Designing a minibinder against a Rickettsia DeoR-like helix-turn-helix domain protein

The site posed a problem of mixed chemistry: greasy side chains that prefer to be buried lay among charged groups and loop backbone that need polar partners or water. The target was a DeoR-like helix-turn-helix domain protein from Rickettsia, and the binder was a 70-residue, three-helix protein. All structures and outcomes here were computed rather than measured, and real binding may differ.

Target sequence: MSRAERINALIVKWQIKVGSNRSNSVDQEIIKNLAVTPFCTINNISKKFSVAFTTAQRAINKLEKLGIILQTSTGKRDKIYCATDILKILEEPTRITENLNS

Starting binder sequence: ESAKERFFRDISYIFAENGKMIKSPKALIKKLEQELKDAQKLLAEAEGGKDPYPERWIRVLKRFIRILKQ

Predicted starting complex, target first:
């Protein structure tokens, strides 16, 4: 499976984990955004999705409890959270082998 | 489809904007360079610690940009 397919499978798995109820739309949006940028802060989410800081905080806390994201900083400024499973997929070696027809 | 074409398509889907795959290698490189700049800002805010995830993300982005520019 390609990296895009494996990342999409994680996104789907996580969306099921948070629930498909319409009241969880911010949770769903955060999860989709992790595929593009596997880091977030409460402020970044609040600004990006136009939600209150406390709404973003609740969503991030939920995703952390479910094991989807992990706090990676000690909170000197904004706490930084990472989707480590996505980062690990992206870190896998990329072998762009030019044609071996020599 | 060459390995590089598969890599481009794969990364274009990962970094899609508003559900739309990035169609141009130049646009994809520009997107990745913006993500790299943002990641470097996050690294400046992170404390030294056990898990240097911003540094790992920076390495990934640089590698992807390098591959796309080849």
């Amino acid at each position: 499976m390609s990296r895009a397919e494996r990342i999409n499978a994680l996104i789907v798995k996580w969306q099921i984990k948070v629930g498909s109820n319409r009241s969880n739309s911010v949770d769903q949006e955060i999860i989709k955004n992790l595929a593009v940028t596997p880091f977030c802060t409460i402020n970044n989410i609040s600004k990006k999705f136009s939600v209150a800081f406390t709404t973003a905080q609740r969503a991030i806390n939920k995703l952390e409890k479910l094991g989807i994201i992990l706090q990676t900083s000690t909170g000197k400024r904004d706490k930084i959270y990472c989707a480590t499973d996505i980062l690990k997929i992206l870190e896998e070696p990329t072998r762009i082998t030019e044609n071996l027809n020599s | 489809e060459s390995a590089k074409e598969r890599f481009f398509r794969d990364i274009s889907y990962i970094f899609a904007e508003n559900g739309k795959m990035i169609k141009s290698p130049k646009a994809l490189i520009k997107k990745l360079e913006q993500e790299l700049k943002d990641a470097q800002k996050l690294l400046a805010e992170a404390e030294g610690g056990k898990d240097p995830y911003p540094e790992r993300w920076i390495r990934v982005l640089k590698r992807f940009i390098r591959i796309l520019k080849q």

Substitutions always refer to the binder. Each round was compared with the working design, meaning the best one up to that point.

Round 1. The substitutions were p.Lys4Met and p.Lys31Phe. Lys4, in helix 1, had rested against target Ile96, while Lys31, in helix 2, had grazed target Val36. The binder bearing both was predicted to engage the target about as tightly as the working design, and was not kept. It adopted a different pose in which neither new residue held a steady contact, so the added hydrophobicity apparently found no partner.

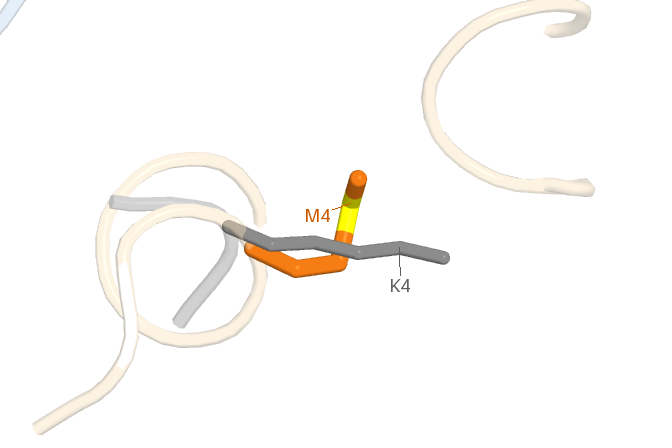
p.Lys4Met, with the old binder laid onto the new pose and no target residue close enough to draw; close-ups show old side chains in gray, new ones in orange and target residues in blue. Each close-up shows one of several predicted models, with close polar atoms joined by dashes; the description keeps to bonds found in a majority of the models.

Round 2. Next came p.Phe7Tyr and p.Arg63Tyr. Phe7, in helix 1, had touched target Thr94 and Ile96. Arg63, in helix 3, had hydrogen-bonded to target Thr94 and the backbone of Leu90, Glu91 and Glu92, despite the like charge of target Arg3 nearby. Engineered into the working design, the pair loosened predicted binding and was dropped. The pose shifted, Tyr7 met target Leu100, Tyr63 brushed target Thr97, and binder Asp10 lost its hold on target Arg3 and Ala4. Tyrosine probably could not replace arginine's spread of hydrogen-bond donors, though either substitution could have been responsible.

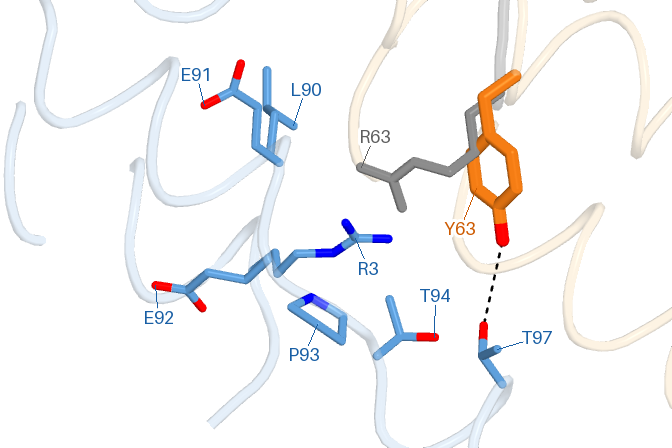
p.Arg63Tyr with target Arg3, Leu90 to Thr94, and Thr97.

Round 3. This round combined p.Ala3Lys, where helix 1 skimmed target Ile96, with p.Glu47Asp, at a loop position without steady contacts. With both made, the binder was expected to bind about equally well, so the working design stood. Lys3 remained marginal, while Asp47 hydrogen-bonded to the backbone of target Gly75. That exposed bond may simply have replaced one with water.

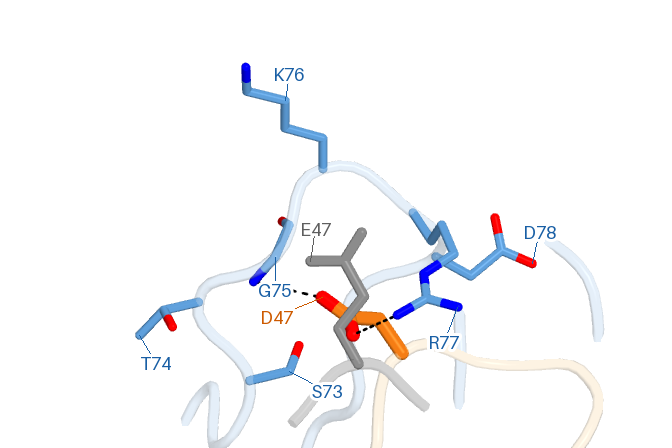
p.Glu47Asp with target Ser73 to Asp78, the old binder laid onto the new pose.

Round 4. The loop residue Asp51, only lightly touching target Thr72, underwent p.Asp51Asn. The predicted binding call was no change, and it was not kept. Asn51, whose amide can both donate and accept hydrogen bonds, engaged that threonine's side chain and backbone. Binder Tyr53 meanwhile lost target Cys82 and Leu87, possibly cancelling the benefit.

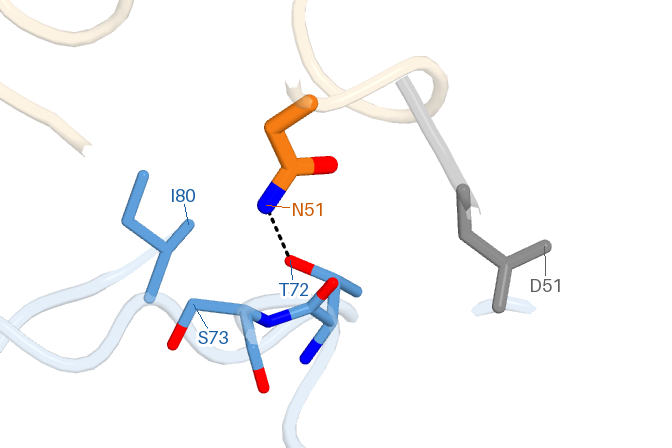
p.Asp51Asn with target Thr72, Ser73 and Ile80, the old binder laid onto the new pose.

Round 5. Helix 3 received p.Tyr53Ile and p.Val60Ile. Tyr53 had lain against target Thr72, Cys82, Thr84 and Leu87, and Val60 against target Leu90 and Glu91. This binder was modelled as engaging about as tightly as the working design, which stayed. Ile53 traded target Thr84 and Leu87 for Phe39 and Ile80, while Ile60 retained valine's partners. The patch seemed to accept different hydrophobic shapes.

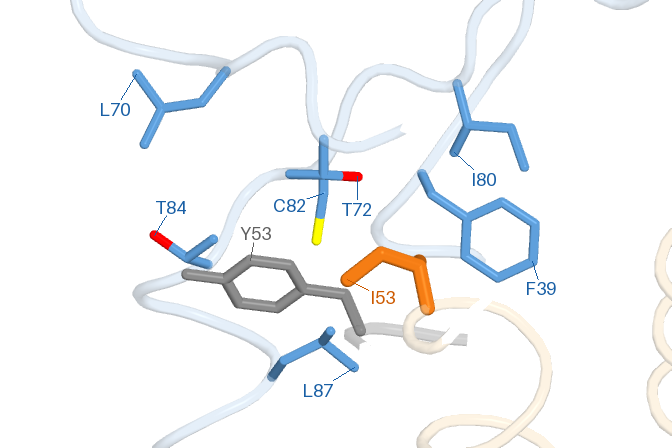
p.Tyr53Ile with target Phe39, Leu70, Thr72, Ile80, Cys82, Thr84 and Leu87.

Round 6. Here p.Asp10Val accompanied p.Leu42Asn. Asp10, in helix 1, had hydrogen-bonded to the backbone of target Arg3 and Ala4; Leu42, in helix 2, had contacted target Phe39 and Ile80. Together they sharply loosened predicted binding and were discarded. No reliable arrangement emerged. Valine cannot cap the free backbone NH groups at the start of a target helix, and asparagine suits a greasy patch poorly, so both were plausible causes.

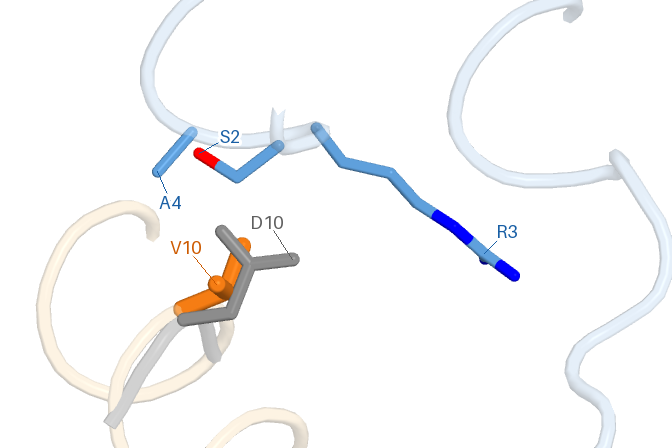
p.Asp10Val with target Ser2, Arg3 and Ala4, the variant laid onto the earlier pose.

Round 7. The pair was p.Ile14Glu and p.Val60Trp. Ile14, in helix 1, had nestled against target Arg3, Ala4 and Ile7, and Val60 against target Leu90 and Glu91. With these made, the binder was expected to bind far worse, and it was set aside. Its placement was too uncertain to read contacts from. A buried charge, an oversized ring, or both may have disrupted the fit.

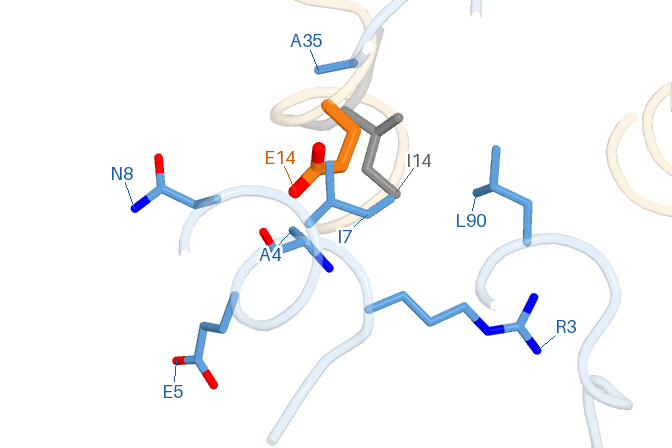
p.Ile14Glu with target Arg3, Ala4, Glu5, Ile7, Asn8, Ala35 and Leu90, the variant laid onto the earlier pose.

Round 8. Helix 1 took p.Ala3Tyr, at the fringe near target Ile96, and p.Asp10Ile, at the aspartate bonded to target Arg3 and Ala4. The predicted call was a large loss, and neither was kept. Again the binder could not be placed with confidence. The shared feature with round 6 was a hydrophobic residue replacing Asp10, suggesting that its carboxylate mattered, although it was never changed alone.

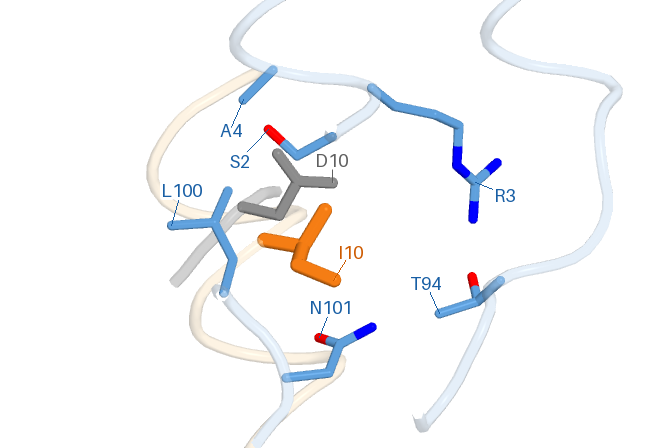
p.Asp10Ile with target Ser2, Arg3, Ala4, Thr94, Leu100 and Asn101.

Round 9. This round paired p.Tyr13Arg with p.Glu47Asp. Tyr13, in helix 1, had just reached target Ala4, and Glu47 had no steady partner. The binder bearing both was predicted to engage more tightly and became the working design. Arg13 lay against target Ala4 and formed a salt bridge with target Glu5, while Asp47 only grazed target Arg77. Given round 3, the new charge pair was the likelier explanation, but it was not isolated.

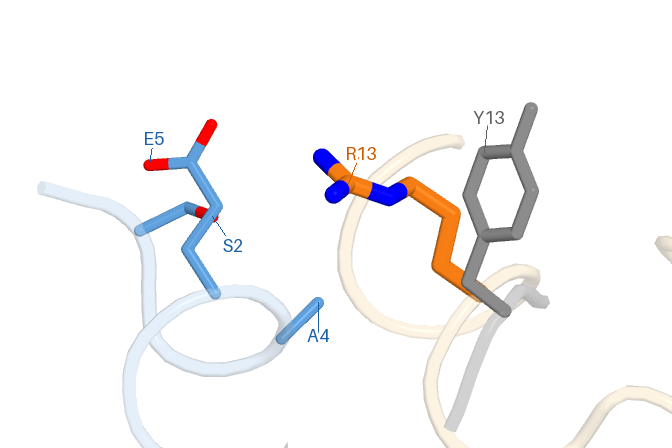
p.Tyr13Arg with target Ser2, Ala4 and Glu5.

Round 10. Next were p.Glu35Thr, in helix 2, and p.Trp57Val, in helix 3. Glu35 had hydrogen-bonded to target Thr37, and Trp57 had covered target Pro38, Phe39, Leu87 and Leu90. Engineered into the working design, they roughly preserved predicted binding and were not retained. Thr35 lost the hydrogen bond, but Val57 kept all those partners except Leu90. New helix 2 contacts, including binder Ala39 against target Phe39, may have compensated for the missing ring.

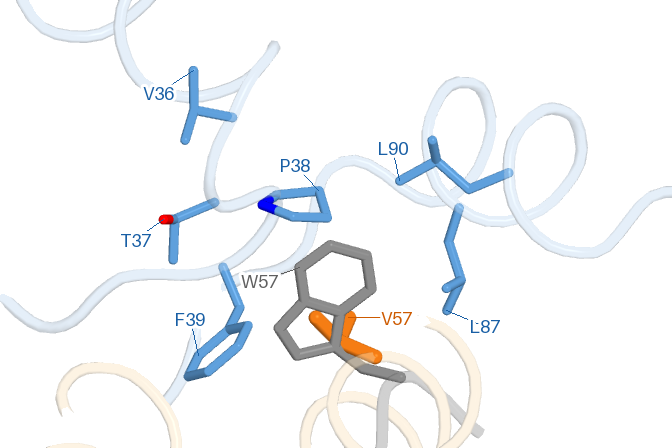
p.Trp57Val with target Val36 to Phe39, Leu87 and Leu90.

Round 11. The substitution p.Glu45Ala altered a helix 2 residue whose backbone had hydrogen-bonded to target Arg77. With it, the binder was expected to bind about equally well, and the working design stood. Ala45 made only glancing contact with that arginine, suggesting that this peripheral bond contributed little.

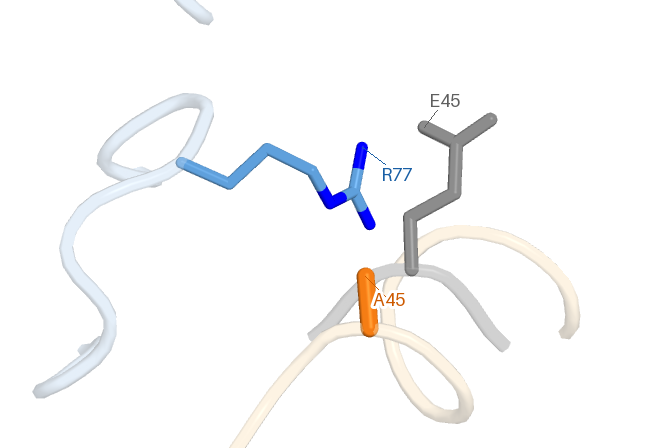
p.Glu45Ala with target Arg77.

Round 12. Here p.Glu35Gln joined p.Asp51Asn. Glu35 had hydrogen-bonded to target Thr37, and Asp51 had leaned on target Thr72. The predicted call was a gain, and both were carried forward. Gln35 only brushed target Val36 and Thr37, whereas Asn51 hydrogen-bonded to the side chain and backbone of target Thr72, and binder Asp47 reached the backbone of target Thr74. A better-seated loop may have helped, but p.Asp51Asn alone had been neutral in an earlier background, so neither substitution earned sole credit.

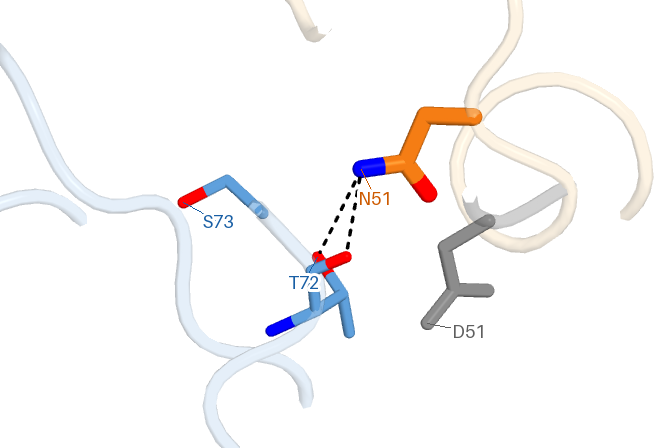
p.Asp51Asn with target Thr72 and Ser73.

Round 13. The substitutions p.Arg13Pro and p.Asn51His replaced the residues linked to target Glu5 and Thr72, respectively. This binder was modelled as engaging far less tightly than the working design and was dropped. Pro13 still touched target Ala4 without the salt bridge, His51 moved to target Ser73, and binder Asp10 lost hydrogen bonds to target Ser2 and Ala4, though it gained a salt bridge with target Arg3. Proline may also have distorted helix 1.

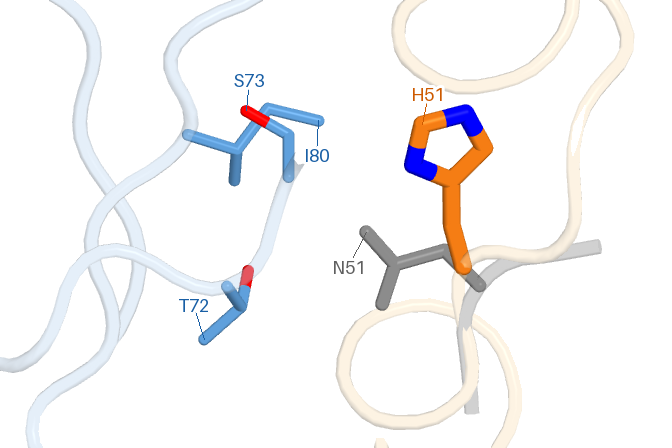
p.Asn51His with target Thr72, Ser73 and Ile80.

Round 14. This time p.Phe7Tyr, beside target Thr94 and Ile96, came with p.Arg63Glu, at the arginine bonded to the backbone of target Leu90 to Glu92. Together they loosened predicted binding and were discarded. Tyr7 retained only target Ile96, Glu63 had no steady partner, and binder Asp10 again lost contacts. Glutamate removed the like charge near target Arg3 but could not donate hydrogen bonds to backbone carbonyls. That was a likely cause, although Tyr7 was present in both arginine replacements.

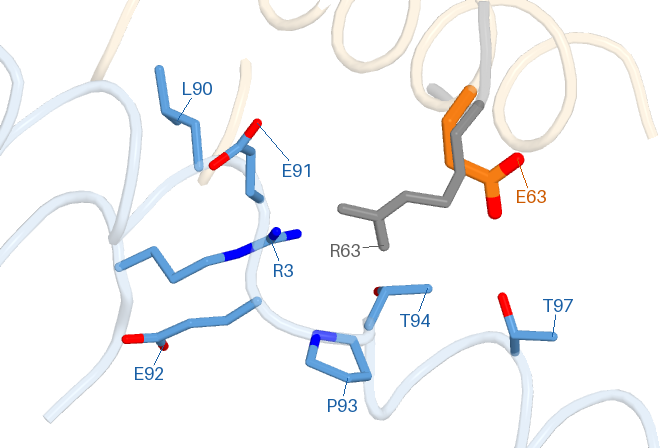
p.Arg63Glu with target Arg3, Leu90 to Thr94, and Thr97.

Round 15. Early in helix 3, p.Pro54Val changed a residue lying against target Phe39. With it, the binder was expected to bind better, and this became the working design. Val54 kept the same partner, while neighboring binder Tyr53 gained target Leu70 and Leu87, and binder Asp10 formed a salt bridge with target Arg3. Binder Asp47 lost target Ser73 and Thr74. Removing proline's rigid ring perhaps let the helix settle more closely.

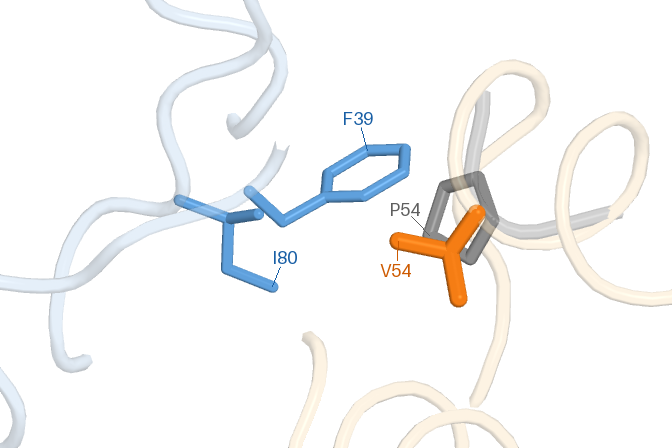
p.Pro54Val with target Phe39 and Ile80.

Round 16. Helix 1 received p.Phe7Met and p.Ile14Arg. Phe7 had contacted target Thr94 and Ile96, and Ile14 had contacted target Arg3, Ala4, Ile7 and Leu90. The predicted call was a loss, so neither was kept. Met7 hardly reached target Thr94, and Arg14 kept Leu90 but swung toward the backbone of target Ala35 and Val36. Binder Asp10 also lost contacts. The new hydrogen bonds apparently did not repay the lost packing.

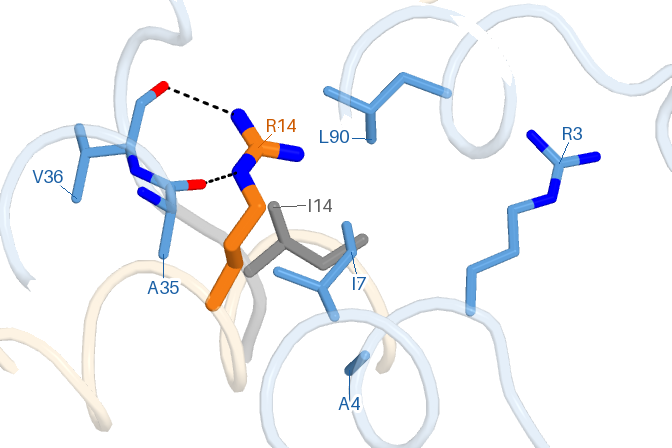
p.Ile14Arg with target Arg3, Ala4, Ile7, Ala35, Val36 and Leu90.

Round 17. The substitution p.Asn51Thr replaced the amide hydrogen-bonded to target Thr72. The resulting binder was predicted to engage less tightly than the working design and was set aside. Thr51 only skimmed its former partner, while binder Asp47 lost its bond to target Gly75 and binder Asp10 its salt bridge. The shorter, branched side chain probably lacked the reach to hold this loop.

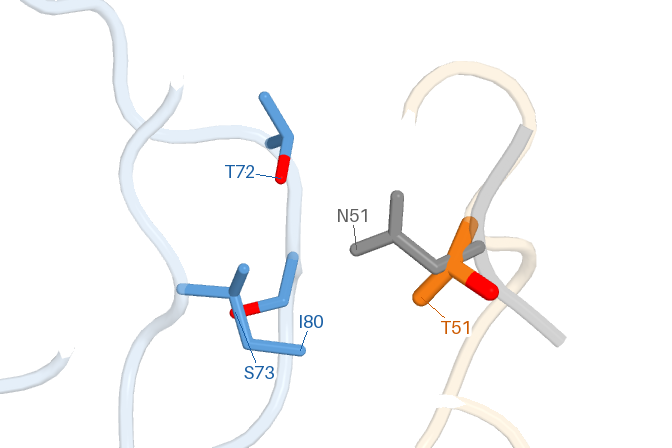
p.Asn51Thr with target Thr72, Ser73 and Ile80.

Round 18. Here p.Arg13Gln accompanied p.Phe64Ala. Arg13 had paired with target Glu5, and Phe64, in helix 3, had rested on target Leu90. Engineered into the working design, they loosened predicted binding and were dropped. Gln13 still touched target Ala4 but could form no salt bridge, and Ala64 had no steady contact. The lost charge, the missing ring, or both could explain the result.

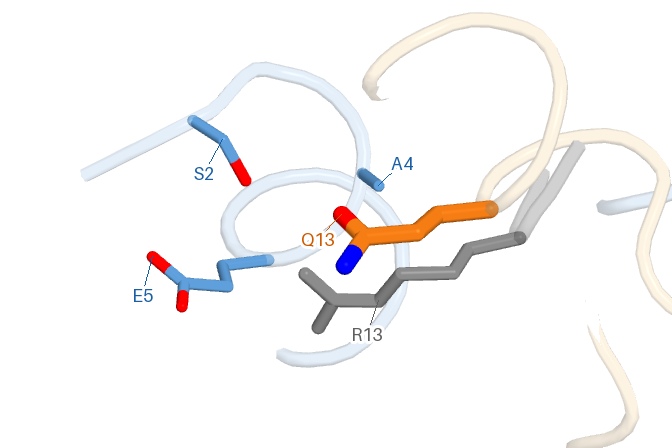
p.Arg13Gln with target Ser2, Ala4 and Glu5.

Round 19. The pair was p.Gln35Glu and p.Asp47Ala. Gln35 had hydrogen-bonded to the backbone of target Val36, and Asp47 to that of target Gly75 and Lys76. With both made, the binder was expected to bind about equally well, so the working design stood. Glu35 returned to target Thr37, while Ala47 had no steady partner. Neither of the replaced side chains appeared essential.

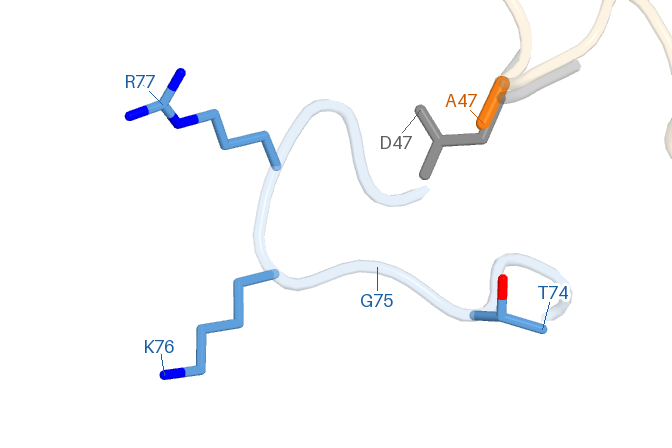
p.Asp47Ala with target Thr74 to Arg77.

The best design was the one from round 15, carrying p.Tyr13Arg, p.Glu35Gln, p.Glu47Asp, p.Asp51Asn and p.Pro54Val. It was predicted to bind far better than the starting binder, with a confidently modelled interface.

Final binder sequence: ESAKERFFRDISRIFAENGKMIKSPKALIKKLEQQLKDAQKLLAEADGGKNPYVERWIRVLKRFIRILKQ

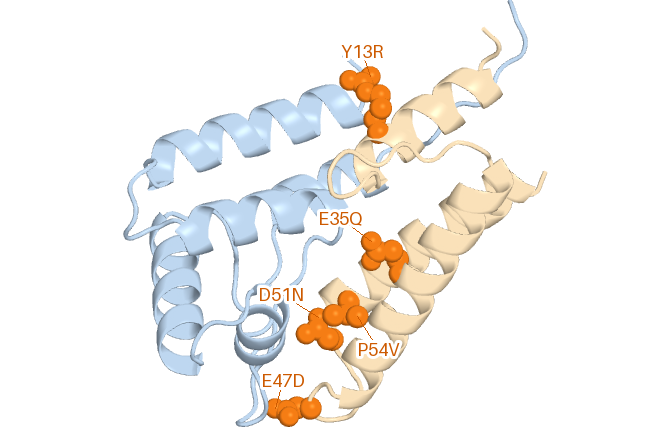
The final complex, with the target in pale blue, the binder in pale orange and side chains that differ from the start as orange spheres.

Overall, the predictions favored a hydrophobic center with specific polar anchors around it. Binder Leu42, Tyr53, Val54, Trp57, Val60 and Phe64 covered the surface around target Phe39, Ile80, Leu87 and Leu90, with Ile14 against target Ile7 and Phe7 against target Ile96. Smaller hydrophobic residues were tolerated at binder positions 53 and 57, and valine was preferred to proline at 54.

The favored anchors were binder Asp10 at the backbone of target Arg3 and Ala4, Arg13 opposite target Glu5, Asn51 at target Thr72, and Arg63 at the backbone of target Leu90 and Glu91. Binder positions 35, 45 and 47 were more forgiving.

The predictions argued against threonine at binder position 51. With the caution that the rest came from paired substitutions, they also favored avoiding hydrophobic residues at 10, proline at 13, charge at 14, a polar residue at 42, a bulky ring at 60, and loss of Phe7, Arg63 or Phe64.